The target is a bacterial CdiA-CT RNase A domain-containing protein from Alphaproteobacteria.

Target sequence: MMERVRKSQWGNLLAHGGLQRDVSFDSRESANDLVNRTLEINAQRVDEVAPGEKDRAYFTTRFGYRTGREAYITKDGVMYMRNTYGVAIYIVRDRRSSRGYHVQSAFPYNEGD

Starting nanobody, numbered sequentially along the chain: QVQLVESGGGLVQPGGSLRLSCAASGFTEPIDAMGWYRQAPGKQRELVARFVDESDTDYADSVKGRFTISGDNAKNTVYLQMNSLKPEDTAVYYCNAMQIRRGERIIPYLYWGQGTQVTVSS

Structure prediction before any mutation:
Amino acid sequence: MMERVRKSQWGNLLAHGGLQRDVSFDSRESANDLVNRTLEINAQRVDEVAPGEKDRAYFTTRFGYRTGREAYITKDGVMYMRNTYGVAIYIVRDRRSSRGYHVQSAFPYNEGD
Amino acid sequence: QVQLVESGGGLVQPGGSLRLSCAASGFTEPIDAMGWYRQAPGKQRELVARFVDESDTDYADSVKGRFTISGDNAKNTVYLQMNSLKPEDTAVYYCNAMQIRRGERIIPYLYWGQGTQVTVSS
Repeated sequence: MMERVRKSQWGNLLAHGGLQRDVSFDSRESANDLVNRTLEINAQRVDEVAPGEKDRAYFTTRFGYRTGREAYITKDGVMYMRNTYGVAIYIVRDRRSSRGYHVQSAFPYNEGD
Repeated sequence: QVQLVESGGGLVQPGGSLRLSCAASGFTEPIDAMGWYRQAPGKQRELVARFVDESDTDYADSVKGRFTISGDNAKNTVYLQMNSLKPEDTAVYYCNAMQIRRGERIIPYLYWGQGTQVTVSS
């Protein structure tokens, strides 16, 4: 969650209310645990990719506890920090993997904001 | 300049149909997902349908079987066909686009349209 990424991001703020989210899990251990739990909760979507026939899937899950943090920028350009309570995962079919897929992207996330 | 342009909202009787369109322009990198969210007065914005590609779509339980999301990734456009509309579908419908940058860090970018009103009443 580096400052240099934020510099490149904030220029996208204003066209139609587009927002750039700078998100982070608390630690690698927390991230691994939350990703595994999210995959388990969404097993049907995962199975559709492997052993199923879909090339990819994107899904989110809301937890009853904090999953991480985000830097949230309002339409007026005000930045503030918020807790996140969800996780988003993007998986891709991967026949080289023993599971048949890999996690391309995973991040803490507040769906709908 | 990034833009999401929504169209297709309006007033319709219960049981009617509407088709929403959302065209994205100004993106210099691929869009990873597009979708529709809706917000009724006094309620939180909720996912209605998400489109990643023709084989990866997702729907809210309340709209399954009635709404169909489709897209044309070459045109960065998604459509929401809404059939069998009910008064509880009344809301402002927002187009959303998500772009995930995958460099040294994974960074989601979210873009929202201005919304289009859908009103279902007799």

All structures here are computed rather than measured, as is every gain, loss or lack of change.

The first design makes the swap Y111F in the binder's CDR3. The modelled interaction is essentially unchanged. Tyrosine lies against target G18, and phenylalanine covers both G17 and G18. Glycines have no side chain, so either ring can rest close to the backbone of this loop, and the hydroxyl appears dispensable. The starting nanobody remains the current lead.

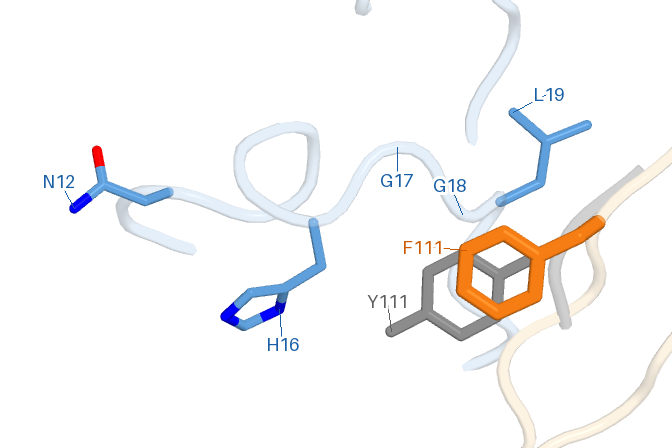
Binder swap Y111F near target H16, G17 and G18, with the old side chain in gray, the new one in orange and target residues in blue. Only one of the repeated predictions is pictured each time, with dashes for its possible hydrogen bonds; the description keeps to bonds found in a majority of the models.

With A33I/Y111F, the modelled interaction gets stronger. Alanine at CDR1 position 33 has no consistent contact with the target, whereas isoleucine reaches target Y58 and Y90. F111 again lies over the glycines. Since Y111F alone makes no difference, the gain probably comes from I33, whose longer hydrocarbon side chain can fill space beside the tyrosine rings. Both swaps enter the current lead.

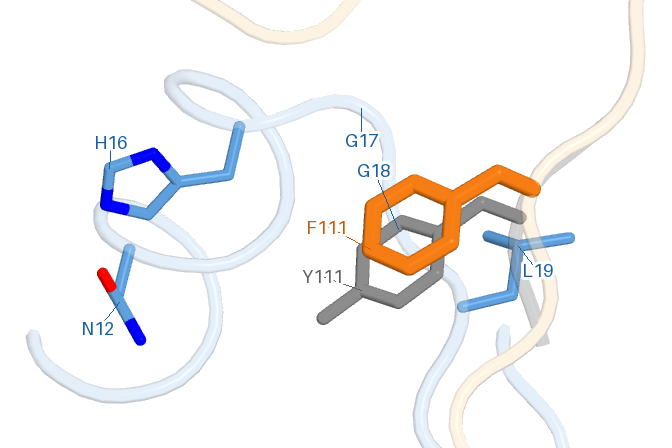
Binder swap Y111F beside target H16, G17, G18 and L19.

Next comes I33R/L110V, and the modelled interaction gets weaker. Binder R33 still touches target Y58 and forms a hydrogen bond to target Y109, but loses Y90. In CDR3, V110 keeps leucine's backbone hydrogen bond with target L19 and its contact with target Y109, yet no longer reaches target R21. A charge among aromatic rings and a shortened side chain are both plausible costs, and this design cannot separate them. Neither is kept.

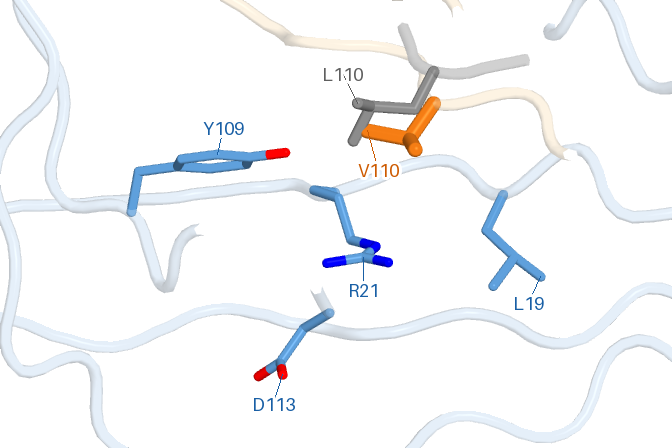
Binder swap L110V with target L19, R21, Y109 and D113.

The CDR2 swap D53E strengthens the modelled interaction. Aspartate forms a salt bridge with target R56, while glutamate only grazes that residue in this model, so the direct contact does not explain the gain. Nearby, binder S55 trades a backbone hydrogen bond to target K54 for hydrogen bonds to the backbone of target D55 and R56. The longer acid may let the loop settle differently. E53 joins the current lead.

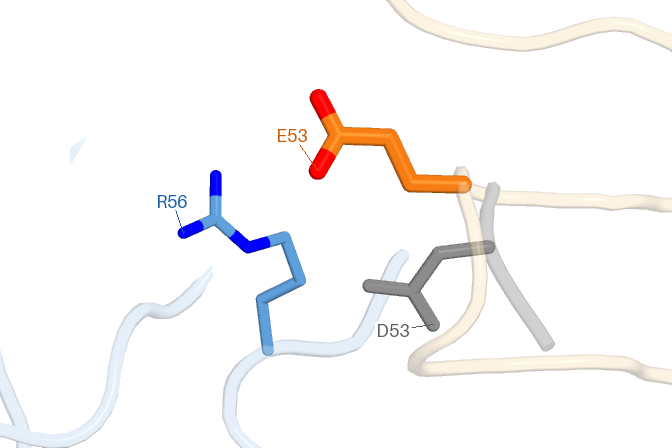
Binder swap D53E next to target R56.

L110Q gives a weaker modelled interaction. The backbone bond to target L19 survives, but leucine's nonpolar contacts with target R21 and Y109 give way to a hydrogen bond with that tyrosine. Binder S55 also loses its new hydrogen bonds, and binder M98 leaves target Y58. In this setting, the polar contact apparently does not repay the lost packing. The current lead keeps L110.

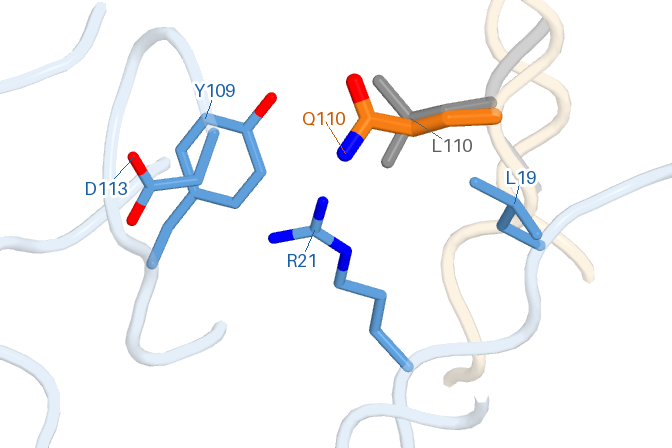
Binder swap L110Q among target L19, R21, Y109 and D113.

When I33F/I106W is introduced, the modelled interaction becomes much weaker. Binder F33 touches target Y58 and Y90, just as isoleucine does. In CDR3, I106 lies against target S105 and F107, whereas tryptophan meets Q104 and S105 and loses the phenylalanine. Binder V52 also separates from target Y90. Either bulky ring could disturb the fit, and both swaps are dropped.

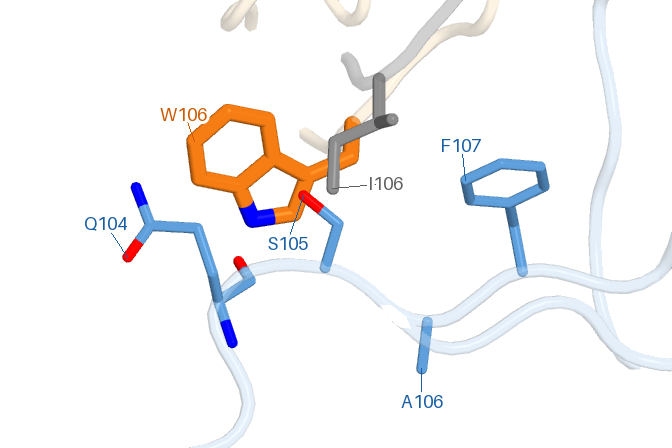
Binder swap I106W along target Q104, S105, A106 and F107.

The CDR3 swap P108I makes the modelled interaction stronger. Like proline, isoleucine forms a backbone hydrogen bond with target R21 and touches target V23 and F107. Around it, binder I106 gains a backbone hydrogen bond with V23 and binder M98 reaches F107, although binder I33 and I100 lose touch with target Y90. Proline restricts the backbone, so replacing it may help CDR3 pair with the target strand while keeping a nonpolar side chain there. I108 is carried forward.

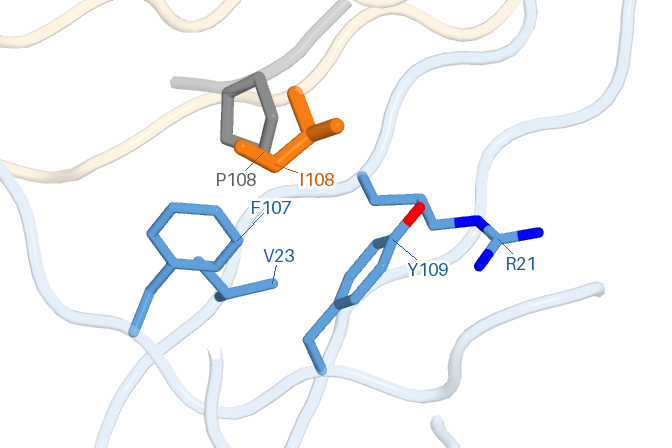
Binder swap P108I with target R21, V23, F107 and Y109.

For L110Q/F111K, the modelled interaction is stronger. Binder Q110 retains the backbone bond with target L19, rests against target L19 and Y109, and makes hydrogen bonds to target R21 and Y109. Binder K111 gives up the ring's broad contact with target H16, G17 and G18 for a hydrogen bond to the G17 backbone, while still touching that residue. The binder's framework R45 also gains a hydrogen bond to the backbone of target G112.

L110Q on its own weakened an earlier design, which had P108 and F111. Glutamine may be better placed among its new neighbours, or lysine may supply the gain. The pair enters the current lead together.

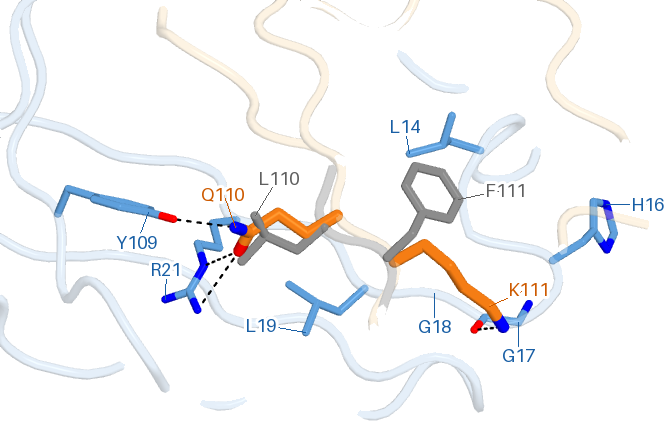
Binder swaps L110Q/F111K near target H16, G17, G18, L19, R21 and Y109.

A large weakening of the modelled interaction follows I33Y. In the current lead, binder I33 touches target Y58. Tyrosine reaches both Y58 and Y90, but binder V52 loses its contacts with target R56 and Y90. The ring may be too large for this space and crowd CDR2 away, which would also fit the result of the design containing F33. Touching more of the target need not mean fitting it better, and I33 stays.

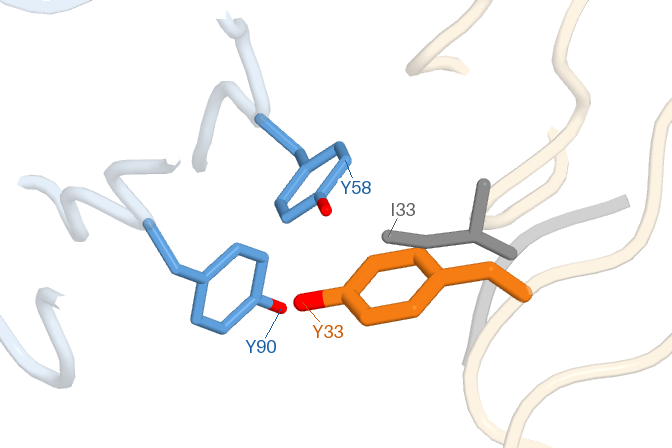
Binder swap I33Y beside target Y58 and Y90.

I33K/I108A leaves the modelled interaction far weaker. Binder K33 maintains contact with target Y58 but brings a charge to that aromatic surface. Binder A108 preserves the backbone bond with target R21, yet loses isoleucine's side-chain contacts with R21 and target F107. Binder M98 also loses target Y58. Both swaps remove branched hydrocarbon from the interface, so either may be responsible, and neither is retained.

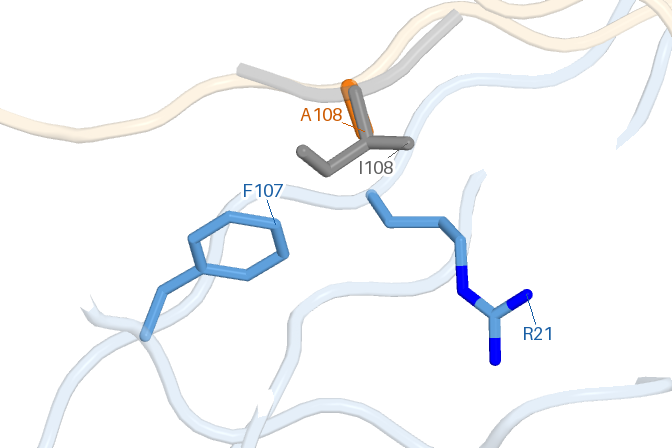
Binder swap I108A with target R21 and F107.

After I106V, the modelled interaction is about the same. Valine reproduces the binder's backbone bond with target V23 and its nonpolar contacts with target V23 and F107. The extra carbon of isoleucine seems unnecessary, as both residues are branched and well suited to a strand. The current lead keeps I106.

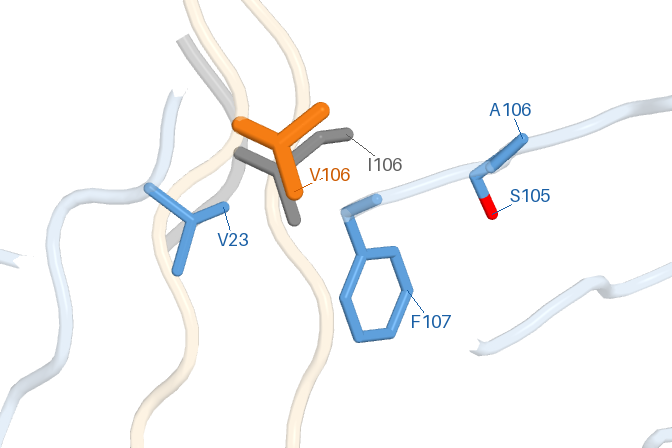
Binder swap I106V near target V23, S105, A106 and F107.

The modelled interaction gets much weaker with R50Y in CDR2. Arginine lies against target Y58 and forms a salt bridge with target E111. Tyrosine keeps the Y58 contact but offers E111 only a neutral hydrogen bond. The salt bridge between binder D56 and target R45 also disappears, as does the bond from the binder's own R45 to target G112. Losing the positive charge probably unsettles this wider polar network, so R50 is retained.

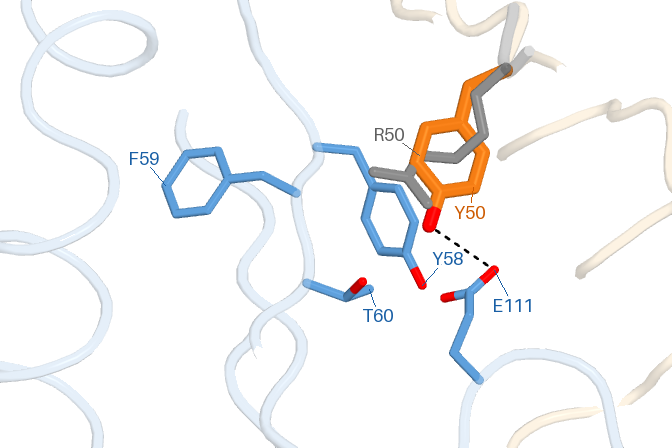
Binder swap R50Y with target Y58, F59, T60 and E111.

S55T/K111Y weakens the modelled interaction. In CDR2, serine rests against target R56, whereas threonine only brushes target K54 and D55. Binder Y111 spreads over target H16, G17 and G18 but lacks lysine's hydrogen bond to the G17 backbone. The binder also shifts on the target, making it hard to assign the loss to one site. The current lead is unchanged.

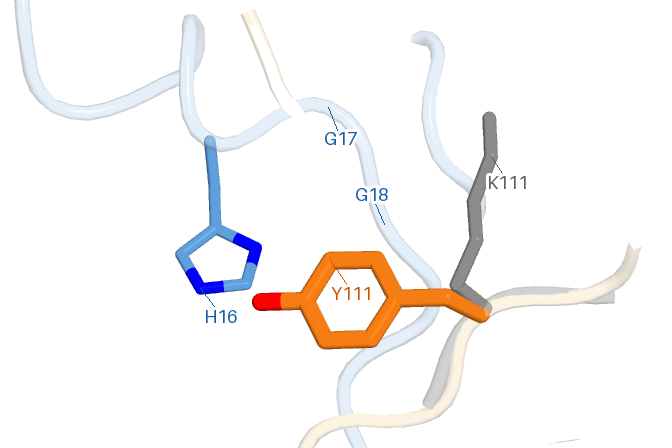
Binder swap K111Y beside target H16, G17 and G18.

With T57R/R102M, the modelled interaction holds roughly steady. At CDR2 position 57, both threonine and arginine make only marginal contact with target R45 and K54. In CDR3, R102 touches target Q104, and methionine touches S105 instead. Both positions seem tolerant, although opposing effects could cancel. Neither swap is adopted.

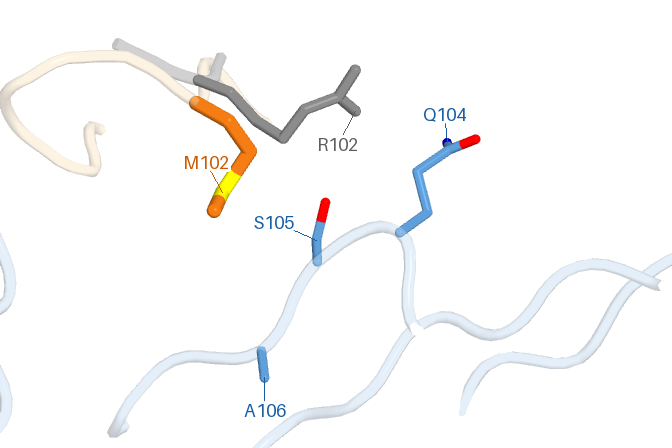
Binder swap R102M along target Q104, S105 and A106.

K111Y on its own yields a weaker modelled interaction. Tyrosine covers target H16, G17 and G18 and forms a hydrogen bond to H16, but the bond to the G17 backbone is again missing. The binder's framework W112 also loses target G112. Lysine's flexible, charged tip may suit this loop's backbone better than a ring does, at least with Q110 alongside. K111 remains.

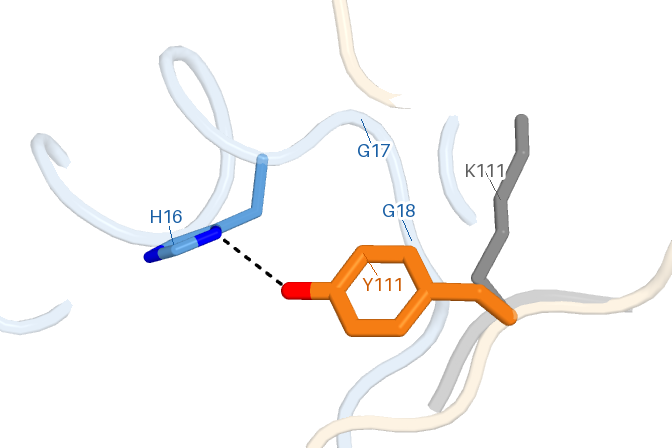
Binder swap K111Y with target residues H16, G17 and G18.

Under Q110F, the modelled interaction gets weaker. Phenylalanine keeps the binder's backbone bond with target L19 and touches target L19, Q20, R21 and Y72. It cannot replace glutamine's side-chain hydrogen bonds to target R21 and Y109, and it loses contact with that tyrosine altogether. Those polar contacts seem worth more here than the ring's wider reach, so Q110 stays.

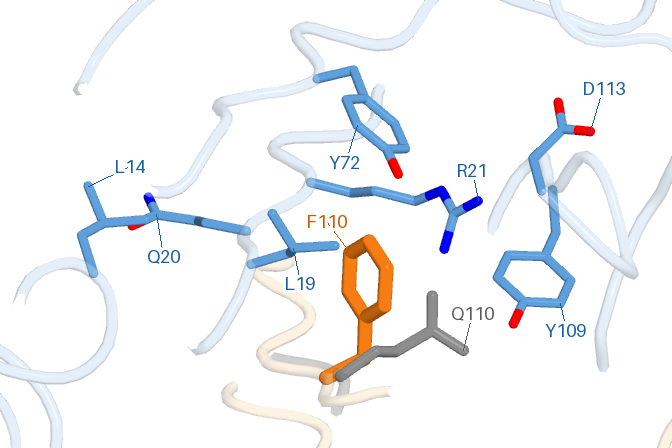
Binder swap Q110F among target L19, Q20, R21, Y72 and Y109.

The best design overall is the current lead, which differs from the start by A33I/D53E/P108I/L110Q/Y111K. Its modelled interaction is far stronger than the starting one, and its interface is predicted with confidence. In this model, binder E53 does form a salt bridge with target R56.

Final nanobody: QVQLVESGGGLVQPGGSLRLSCAASGFTEPIDIMGWYRQAPGKQRELVARFVEESDTDYADSVKGRFTISGDNAKNTVYLQMNSLKPEDTAVYYCNAMQIRRGERIIIYQKWGQGTQVTVSS

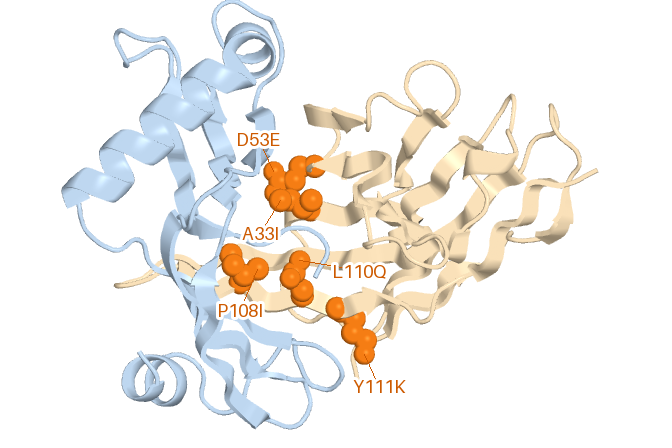
The whole final complex, with the target in pale blue, the binder in pale orange and side chains that differ from the start as orange spheres.

The predictions favor a binder whose CDR3 pairs with the target's strand, through backbone hydrogen bonds from binder positions 106, 108 and 110 to target V23, R21 and L19. Branched nonpolar side chains suit the area around target F107, with isoleucine or valine at binder 106 and isoleucine in preference to proline at 108. At binder 110 and 111, they favor glutamine and lysine together, offering hydrogen bonds to target R21, Y109 and the G17 backbone. Glutamine is not favored in every setting.

Beside target Y58, the predictions favor isoleucine at binder 33. In CDR2, they favor arginine at 50 for target E111 and glutamate at 53 near target R56. The acids at binder 56 and 58 pair with target R45, though neither was varied.

The clearest swaps to avoid are tyrosine at binder 33 or 50 and, once Q110 and K111 are in place, phenylalanine at 110 or tyrosine at 111. Phenylalanine or a positive charge at 33, tryptophan at 106 and alanine at 108 are also suspect, although each appears only alongside another swap.